# Interface mutations in a minibinder against a Streptomyces SCP domain-containing protein

The target was an SCP domain-containing protein from Streptomyces.

Target sequence: MQVDPNELLKLENDARAKAGCNTPLAIDSKVQAAAQKLADDNVGVSHTGSDGSSVQDRLNAAGATYTASAENVSQGTDAAQGHFDRWMNSTGVHKANILNCSYSKTGIAVNGDRVVQVFTN

Starting minibinder sequence: SLIEEAERYFERGPEAFQAWLRRLAEEEASSGSGSDDDLATVTFKDEEAARQFLEQFMRVMREEQ

Predicted complex (target, then binder):
């Protein structure tokens, strides 16, 4: 079953609101392009693209403007809820990336069972 | 605690804090669901961005109690 990026975004914005964040994440075309670039690479669960690029390299190549960025990558046969649940059950960085109220822009790209999400301010 | 560690690494500078967050995310992936199923990373262009992440990270970690 393929992940619906819009469902994942809604789950995250609902969680952000419950945590007291009044800044919903919104899809930004440049951040989306950066997420899609990595998702289209067949590199598995990795933050390093097939060309050696980092998340900053991909964001910069897409022309994004930011001072902070983050990336969550997940692989599994689950729908959006399953990927979301694994990230939120993390006791560290995955959950912090989702709930960080300084981020306002995101991109969510799917390739088969792999989800790549990029966040920026 | 993770909050105390986060503050200590932040005091060393944004690069040390970023490296610590990367290691934390890698350790969580290894222990939780098997290696390489989930990865996270964070980057900052300046100290203010790192401070804002630290504040949000501490807020999130406190709420997990």
């Amino acid at each position: 079953m393929q992940v619906d990026p819009n469902e994942l975004l809604k789950l995250e914005n609902d969680a952000r609101a419950k945590a007291g964040c009044n800044t919903p994440l919104a899809i930004d075309s440049k951040v989306q392009a950066a997420a899609q670039k990595l998702a289209d690479d067949n590199v598995g669960v990795s933050h390093t693209g097939s060309d050696g690029s980092s998340v900053q390299d991909r964001l910069n190549a897409a022309g994004a403007t930011y001072t902070a960025s983050a990336e969550n990558v997940s692989q599994g046969t689950d729908a959006a809820q399953g990927h979301f649940d694994r990230w939120m059950n993390s006791t560290g960085v995955h959950k912090a990336n989702i709930l960080n109220c300084s981020y306002s822009k995101t991109g969510i790209a799917v390739n088969g069972d792999r989800v790549v999400q990029v966040f920026t301010n | 605690s993770l909050i105390e560690e986060a503050e200590r690494y932040f005091e060393r500078g944004p690069e040390a804090f970023q490296a610590w967050l990367r290691r934390l995310a890698e350790e969580e992936a290894s222990s939780g669901s098997g290696s390489d199923d989930d990865l996270a990373t964070v980057t900052f262009k300046d100290e203010e961005a790192a401070r804002q992440f630290l504040e949000q990270f501490m807020r999130v970690m406190r709420e997990e109690q």

All structures and effects on binding described here were predicted computationally, and none was measured.

(1) The first mutant was L39K + E64Y. L39, in the binder's strand, lay against target V45, S46 and H47, while E64, in its third helix, formed a salt bridge with target K95. Predicted affinity hardly moved, and the starting design remained the current lead. K39 preserved the backbone hydrogen bonds to target V73 and H94, and Y64 still rested against K95, suggesting that neither the leucine nor the salt bridge was essential.

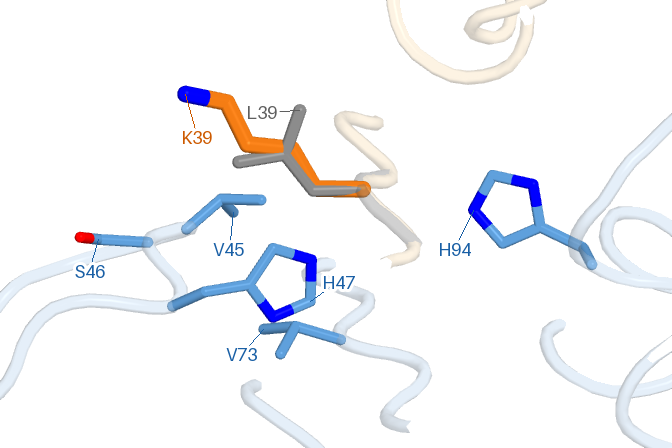
L39K near target V45, S46 and H47, with the old side chain in gray, the new one in orange and target residues in blue. The close-ups each come from a single predicted structure, whose polar contacts are dashed; a bond that most other predictions lack is treated as absent in the text.

(2) A40Y + T41H + V42Y + K45S altered the strand and the following loop. Binder A40 sat against target V93 and H94, T41 paired with the backbone of target E71, V42 grazed target A70, and K45 paired with target T67. The mutant was predicted to weaken binding greatly and was discarded. Its position on the target was uncertain, possibly because aromatic rings could not fit where the strand lay close to the surface.

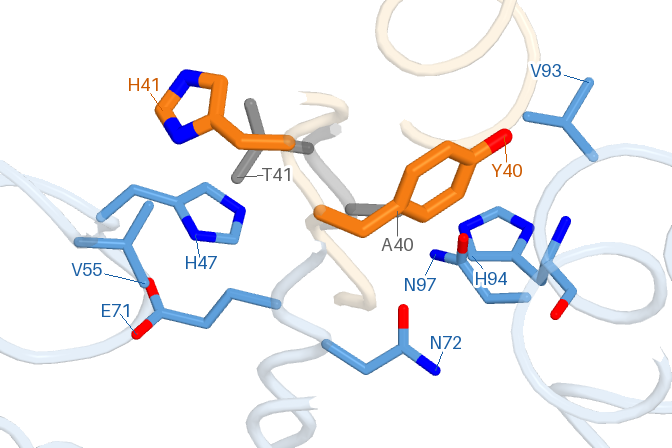
A40Y and T41H with target H47, E71, V93 and H94.

(3) In L39N + T41Y + K45Q + F57L, the original L39 and T41 both touched target H47, K45 lay along target Y66 and T67, and F57, in the third helix, met target G92. Predicted binding was essentially unchanged, so the current lead stood. The backbone pairing survived, while Y41 reached target V55 and L57 reached target A96. Pairing through main-chain atoms probably allowed this variety of side chains.

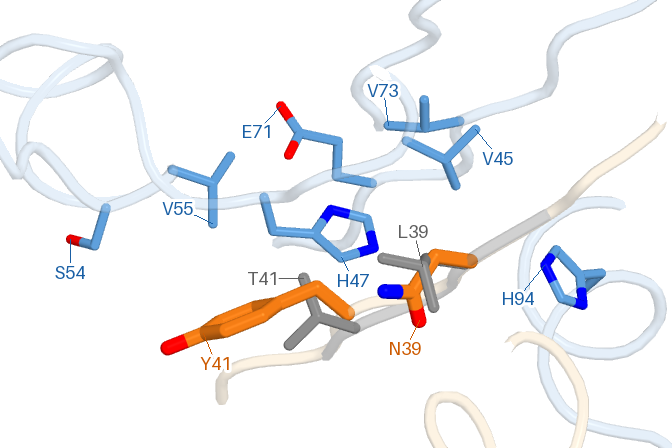
L39N and T41Y with target H47, V55, E71 and V73.

(4) D38Q + F53Y replaced a strand aspartate, which formed a salt bridge with target R86 and hydrogen bonds with S74 and W87, and a third-helix phenylalanine that only brushed target N97 and Y103. Predicted affinity rose, and this mutant became the current lead. Q38 gave up those polar bonds and settled against target R86, W87 and H94, while Y53 hydrogen-bonded to N97 and leaned on Y103. The added hydroxyl may have anchored the helix, although either mutation could have supplied the gain.

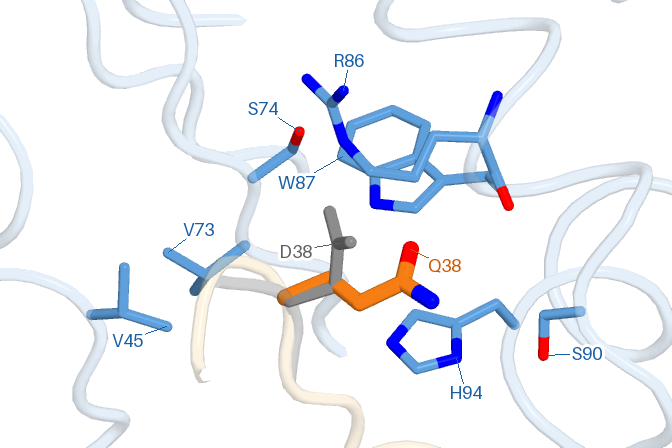
D38Q among target S74, R86, W87 and H94.

(5) Q56N shortened a third-helix side chain that touched target N100 and hydrogen-bonded to the backbone of C101. It made little difference to predicted affinity and was not adopted. Binder N56 bonded to N100 instead, so one polar contact apparently stood in for another.

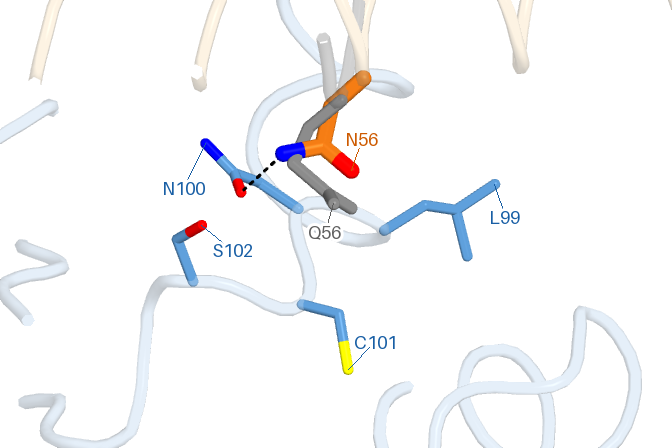
Binder Q56N beside target N100 and C101.

(6) T41L + V42F + K45V placed hydrophobic residues where T41 met target H47, V42 lay loosely by target A70, V93 and N97, and K45 touched target Y66 and T67. Predicted affinity fell sharply, and the mutant was rejected. F42 now pressed on those three neighbours, L41 reached target V55, and binder V45 lacked the Y66 contact. These contacts did not readily explain the loss, though crowding at position 42 would also fit mutant 2.

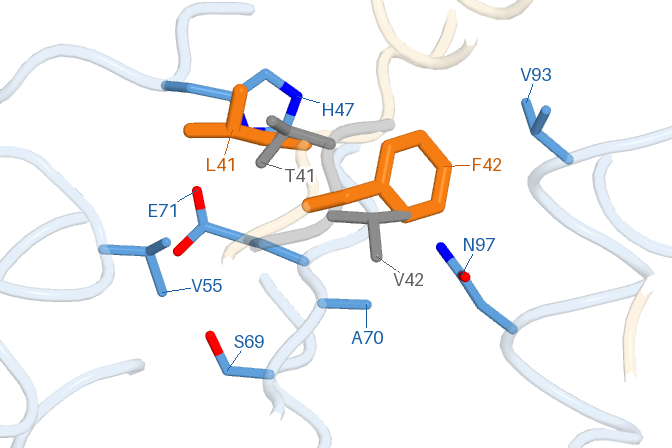
T41L and V42F with target H47, V55, A70, V93 and N97.

(7) T41K introduced a positive charge at a strand position whose backbone bonded to target H47 and E71. Binding was predicted to stay about the same, and the current lead was kept. Lysine made the same bonds, consistent with a position that contributed chiefly through its main chain.

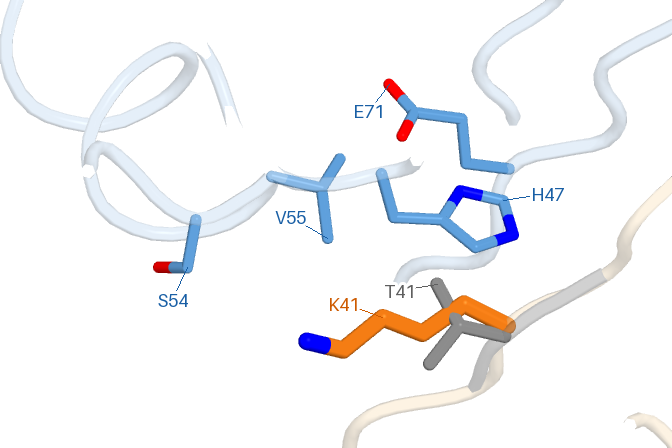
T41K beside target H47, V55 and E71.

(8) D37Y + A40T + K45S changed two residues paired with the target backbone, D37 at Q75 and K45 at T67, along with the alanine facing target V93 and H94. The combination was predicted to weaken binding and was dropped. Yet Y37 gained contact with target V45, and T40 added hydrogen bonds to target E71, N72 and N97. A branched residue may have fitted poorly at position 40 despite those bonds, but its effect was not isolated.

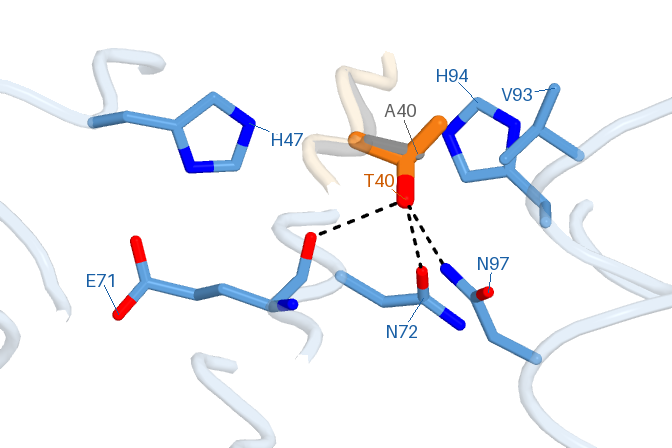
A40T among target E71, N72, V93, H94 and N97.

(9) T41K + E64Q combined the mutation beside target H47 with removal of the charge that paired with target K95. Predicted affinity held level, leaving the current lead in place. K41 additionally touched target V55, and Q64 hydrogen-bonded to K95, which seemed an adequate substitute for the salt bridge.

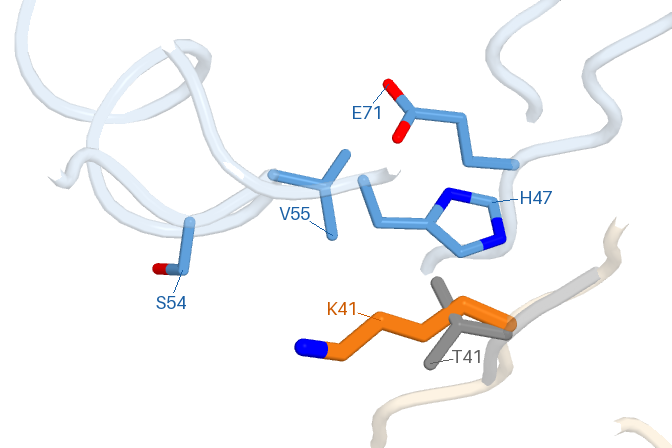
T41K with target H47, S54, V55 and E71.

(10) In L39F + Q56F + F57L, the outgoing leucine contacted target V45, S46 and H47, the glutamine target N100 and C101, and the phenylalanine target G92 and A96. A steep fall in predicted affinity ruled the mutant out, and no reliable binding arrangement emerged. Because F57L had been tolerated in mutant 3, the new rings at 39 and 56 were the likelier causes, perhaps through excess bulk or loss of a polar contact.

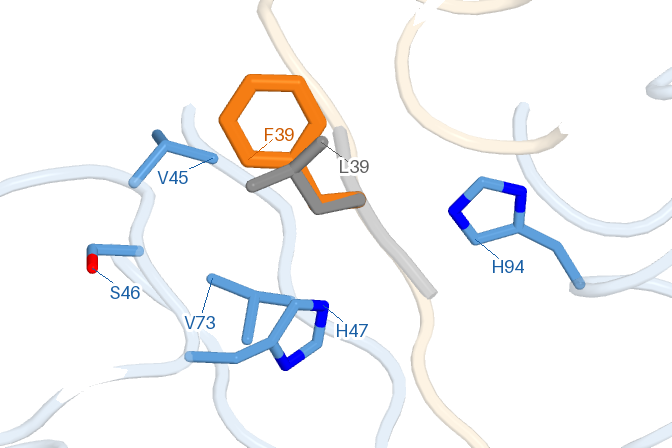
L39F near target V45, S46, H47 and V73.

(11) L21I reshaped a second-helix residue in marginal contact with target V93. The mutation was predicted to be roughly neutral for binding and was not retained. Isoleucine sat more closely against V93, but exchanging such similar hydrophobic residues presumably offered little.

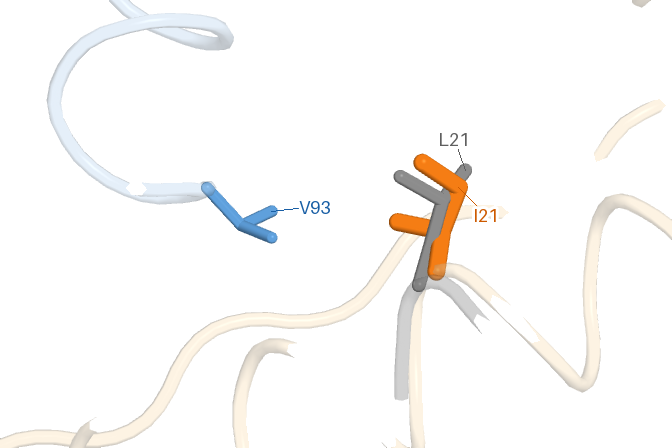
L21I next to target V93.

(12) D36L + A40E removed a charge from a loop residue that skimmed target V45 and added one at the alanine lying against target V93 and H94. Binding was predicted to weaken severely, so the current lead stayed. The binder could not be placed with confidence. Forcing a long, charged side chain into the space occupied by a methyl group was a plausible cause.

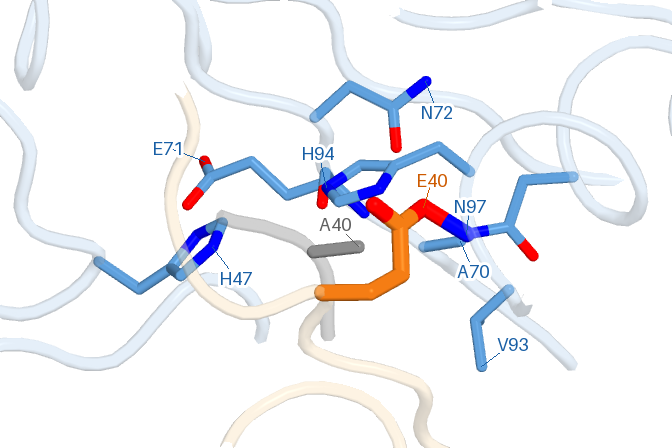
A40E among target H47, N72, V93, H94 and N97.

(13) A25Y + A40L enlarged two alanines that touched target V93, one in the second helix and one in the strand. Predicted affinity fell, and neither mutation was kept. Y25 still met V93, but L40 exchanged that contact for target N97, and binder E28 lost its hydrogen bonds to the target backbone at G92 and V93. The added bulk may have displaced the helix, and the result agreed with the earlier losses whenever A40 was enlarged.

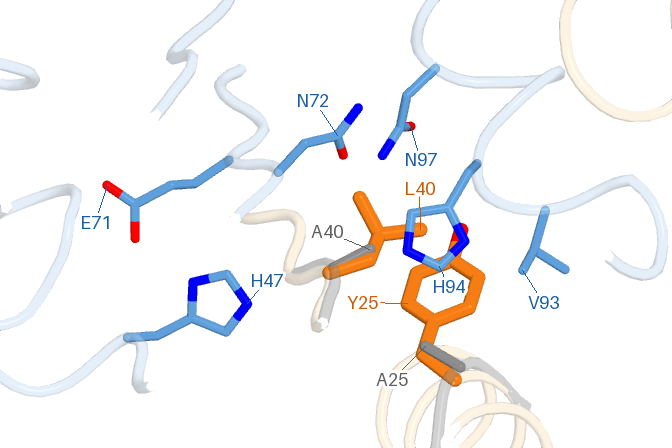
A40L and A25Y with target V93, H94 and N97.

(14) D36S + D37P + Q56N + M61V spanned the start of the strand and the third helix. D36 lay near target V45, D37 paired with target Q75, binder Q56 bonded to target C101, and M61 touched target G92. This mutant was predicted to strengthen binding and became the current lead. P37 kept the pairing and met target R86, while N56 bonded to the backbone of target A96. Binder Q38 and Q52 gained hydrogen bonds to target R86 and S102, respectively. Proline may have stiffened the strand entrance, though no single mutation could be credited, and Q56N alone had been neutral.

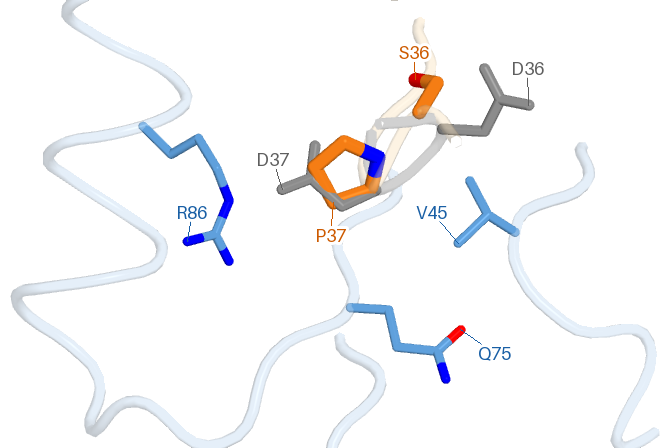
D37P and D36S with target V45, Q75 and R86.

(15) E64S shortened the residue near the binder's C-terminus that formed the salt bridge with target K95. Predicted affinity rose, and the serine was carried forward. S64 hydrogen-bonded to K95, but so had glutamine in mutant 9 without benefit. The advantage may therefore have come from a short side chain with less flexibility to lose on binding.

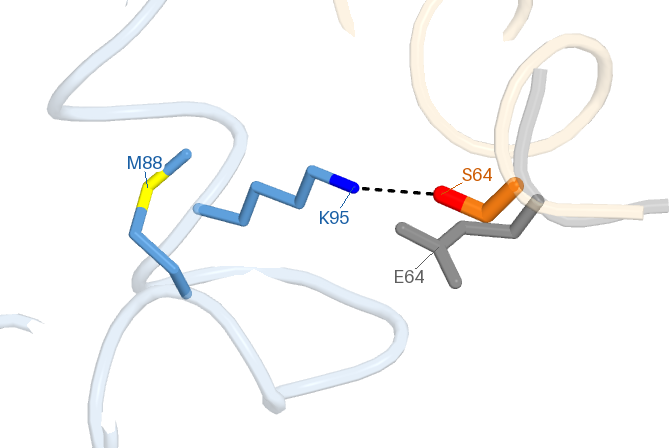
E64S with target M88 and K95.

(16) P37H + L39I + D46T replaced the proline paired with target Q75, the leucine against target V45, S46 and H47, and a loop aspartate that scarcely reached target T67. With binding predicted to strengthen, this mutant took over as the current lead. H37 contacted target V45, I39 added side-chain contact with target V73, and T46 rested on T67. Isoleucine's β-branched shape suits a strand and may have helped, although all three mutations added packing.

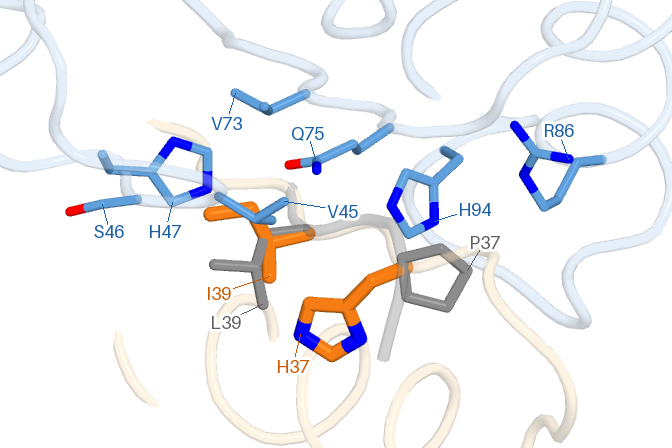
L39I and P37H with target V45, H47, V73 and Q75.

(17) H37R + Q38D + I39L + K45S included two reversions to the starting sequence. H37 touched target V45, Q38 hydrogen-bonded to target R86, I39 lay against target V73, and K45 met target Y66 and T67. Predicted affinity fell, and the current lead was retained. D38 recovered its salt bridge with R86, but L39 lost the packing against V73 and S45 that against Y66. The restored charge pair apparently did not offset the other changes.

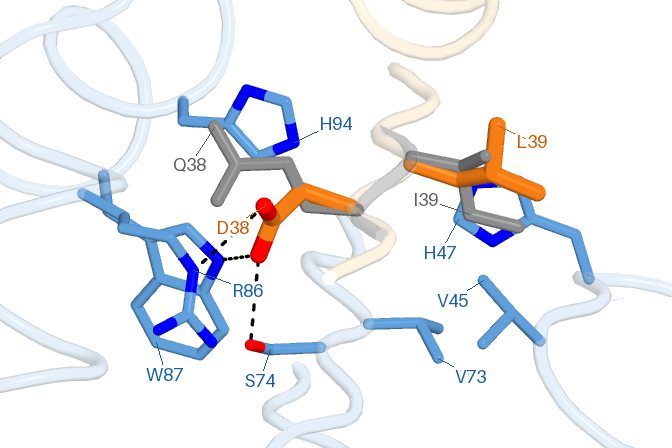
I39L and Q38D with target V73, S74, R86 and W87.

The best design overall was mutant 16, which accumulated D36S + D37H + D38Q + L39I + D46T + F53Y + Q56N + M61V + E64S. Its interface was modelled with confidence, and its predicted binding was far stronger than that of the starting design.

Final sequence: SLIEEAERYFERGPEAFQAWLRRLAEEEASSGSGSSHQIATVTFKTEEAARQYLENFMRVVRESQ

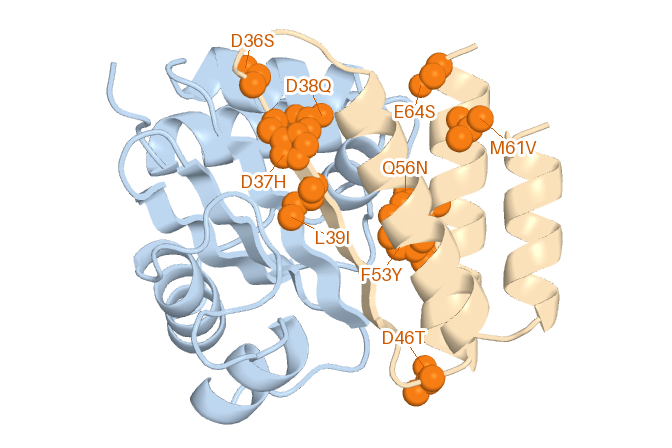
The final complex, with the target in pale blue, the binder in pale orange and side chains that differ from the start as orange spheres.

The predictions favored a binder whose residues 37, 39, 41, 43 and 45 paired backbone to backbone with target Q75, V73, E71, S69 and T67. Along this stretch, the preferred side chains were histidine at 37 against target V45, glutamine at 38 against target R86 and W87, isoleucine at 39 against target V73, and small residues at 40 and 42, followed by threonine at 46. Position 41 accepted lysine or tyrosine. The second helix covered target V93, while the third did best with polar groups: tyrosine at 53 for target N97, asparagine at 56 for target A96 and N100, and serine at 64 for target K95. Only the serine's benefit was shown in isolation.

The predictions disfavored every mutant with a residue larger than alanine at 40, an aromatic ring at 42, serine or valine at 45, or phenylalanine at both 39 and 56, although each of these came with other mutations. Salt bridges to target R86 and K95 appeared dispensable, and additional contacts were no guarantee of higher predicted affinity.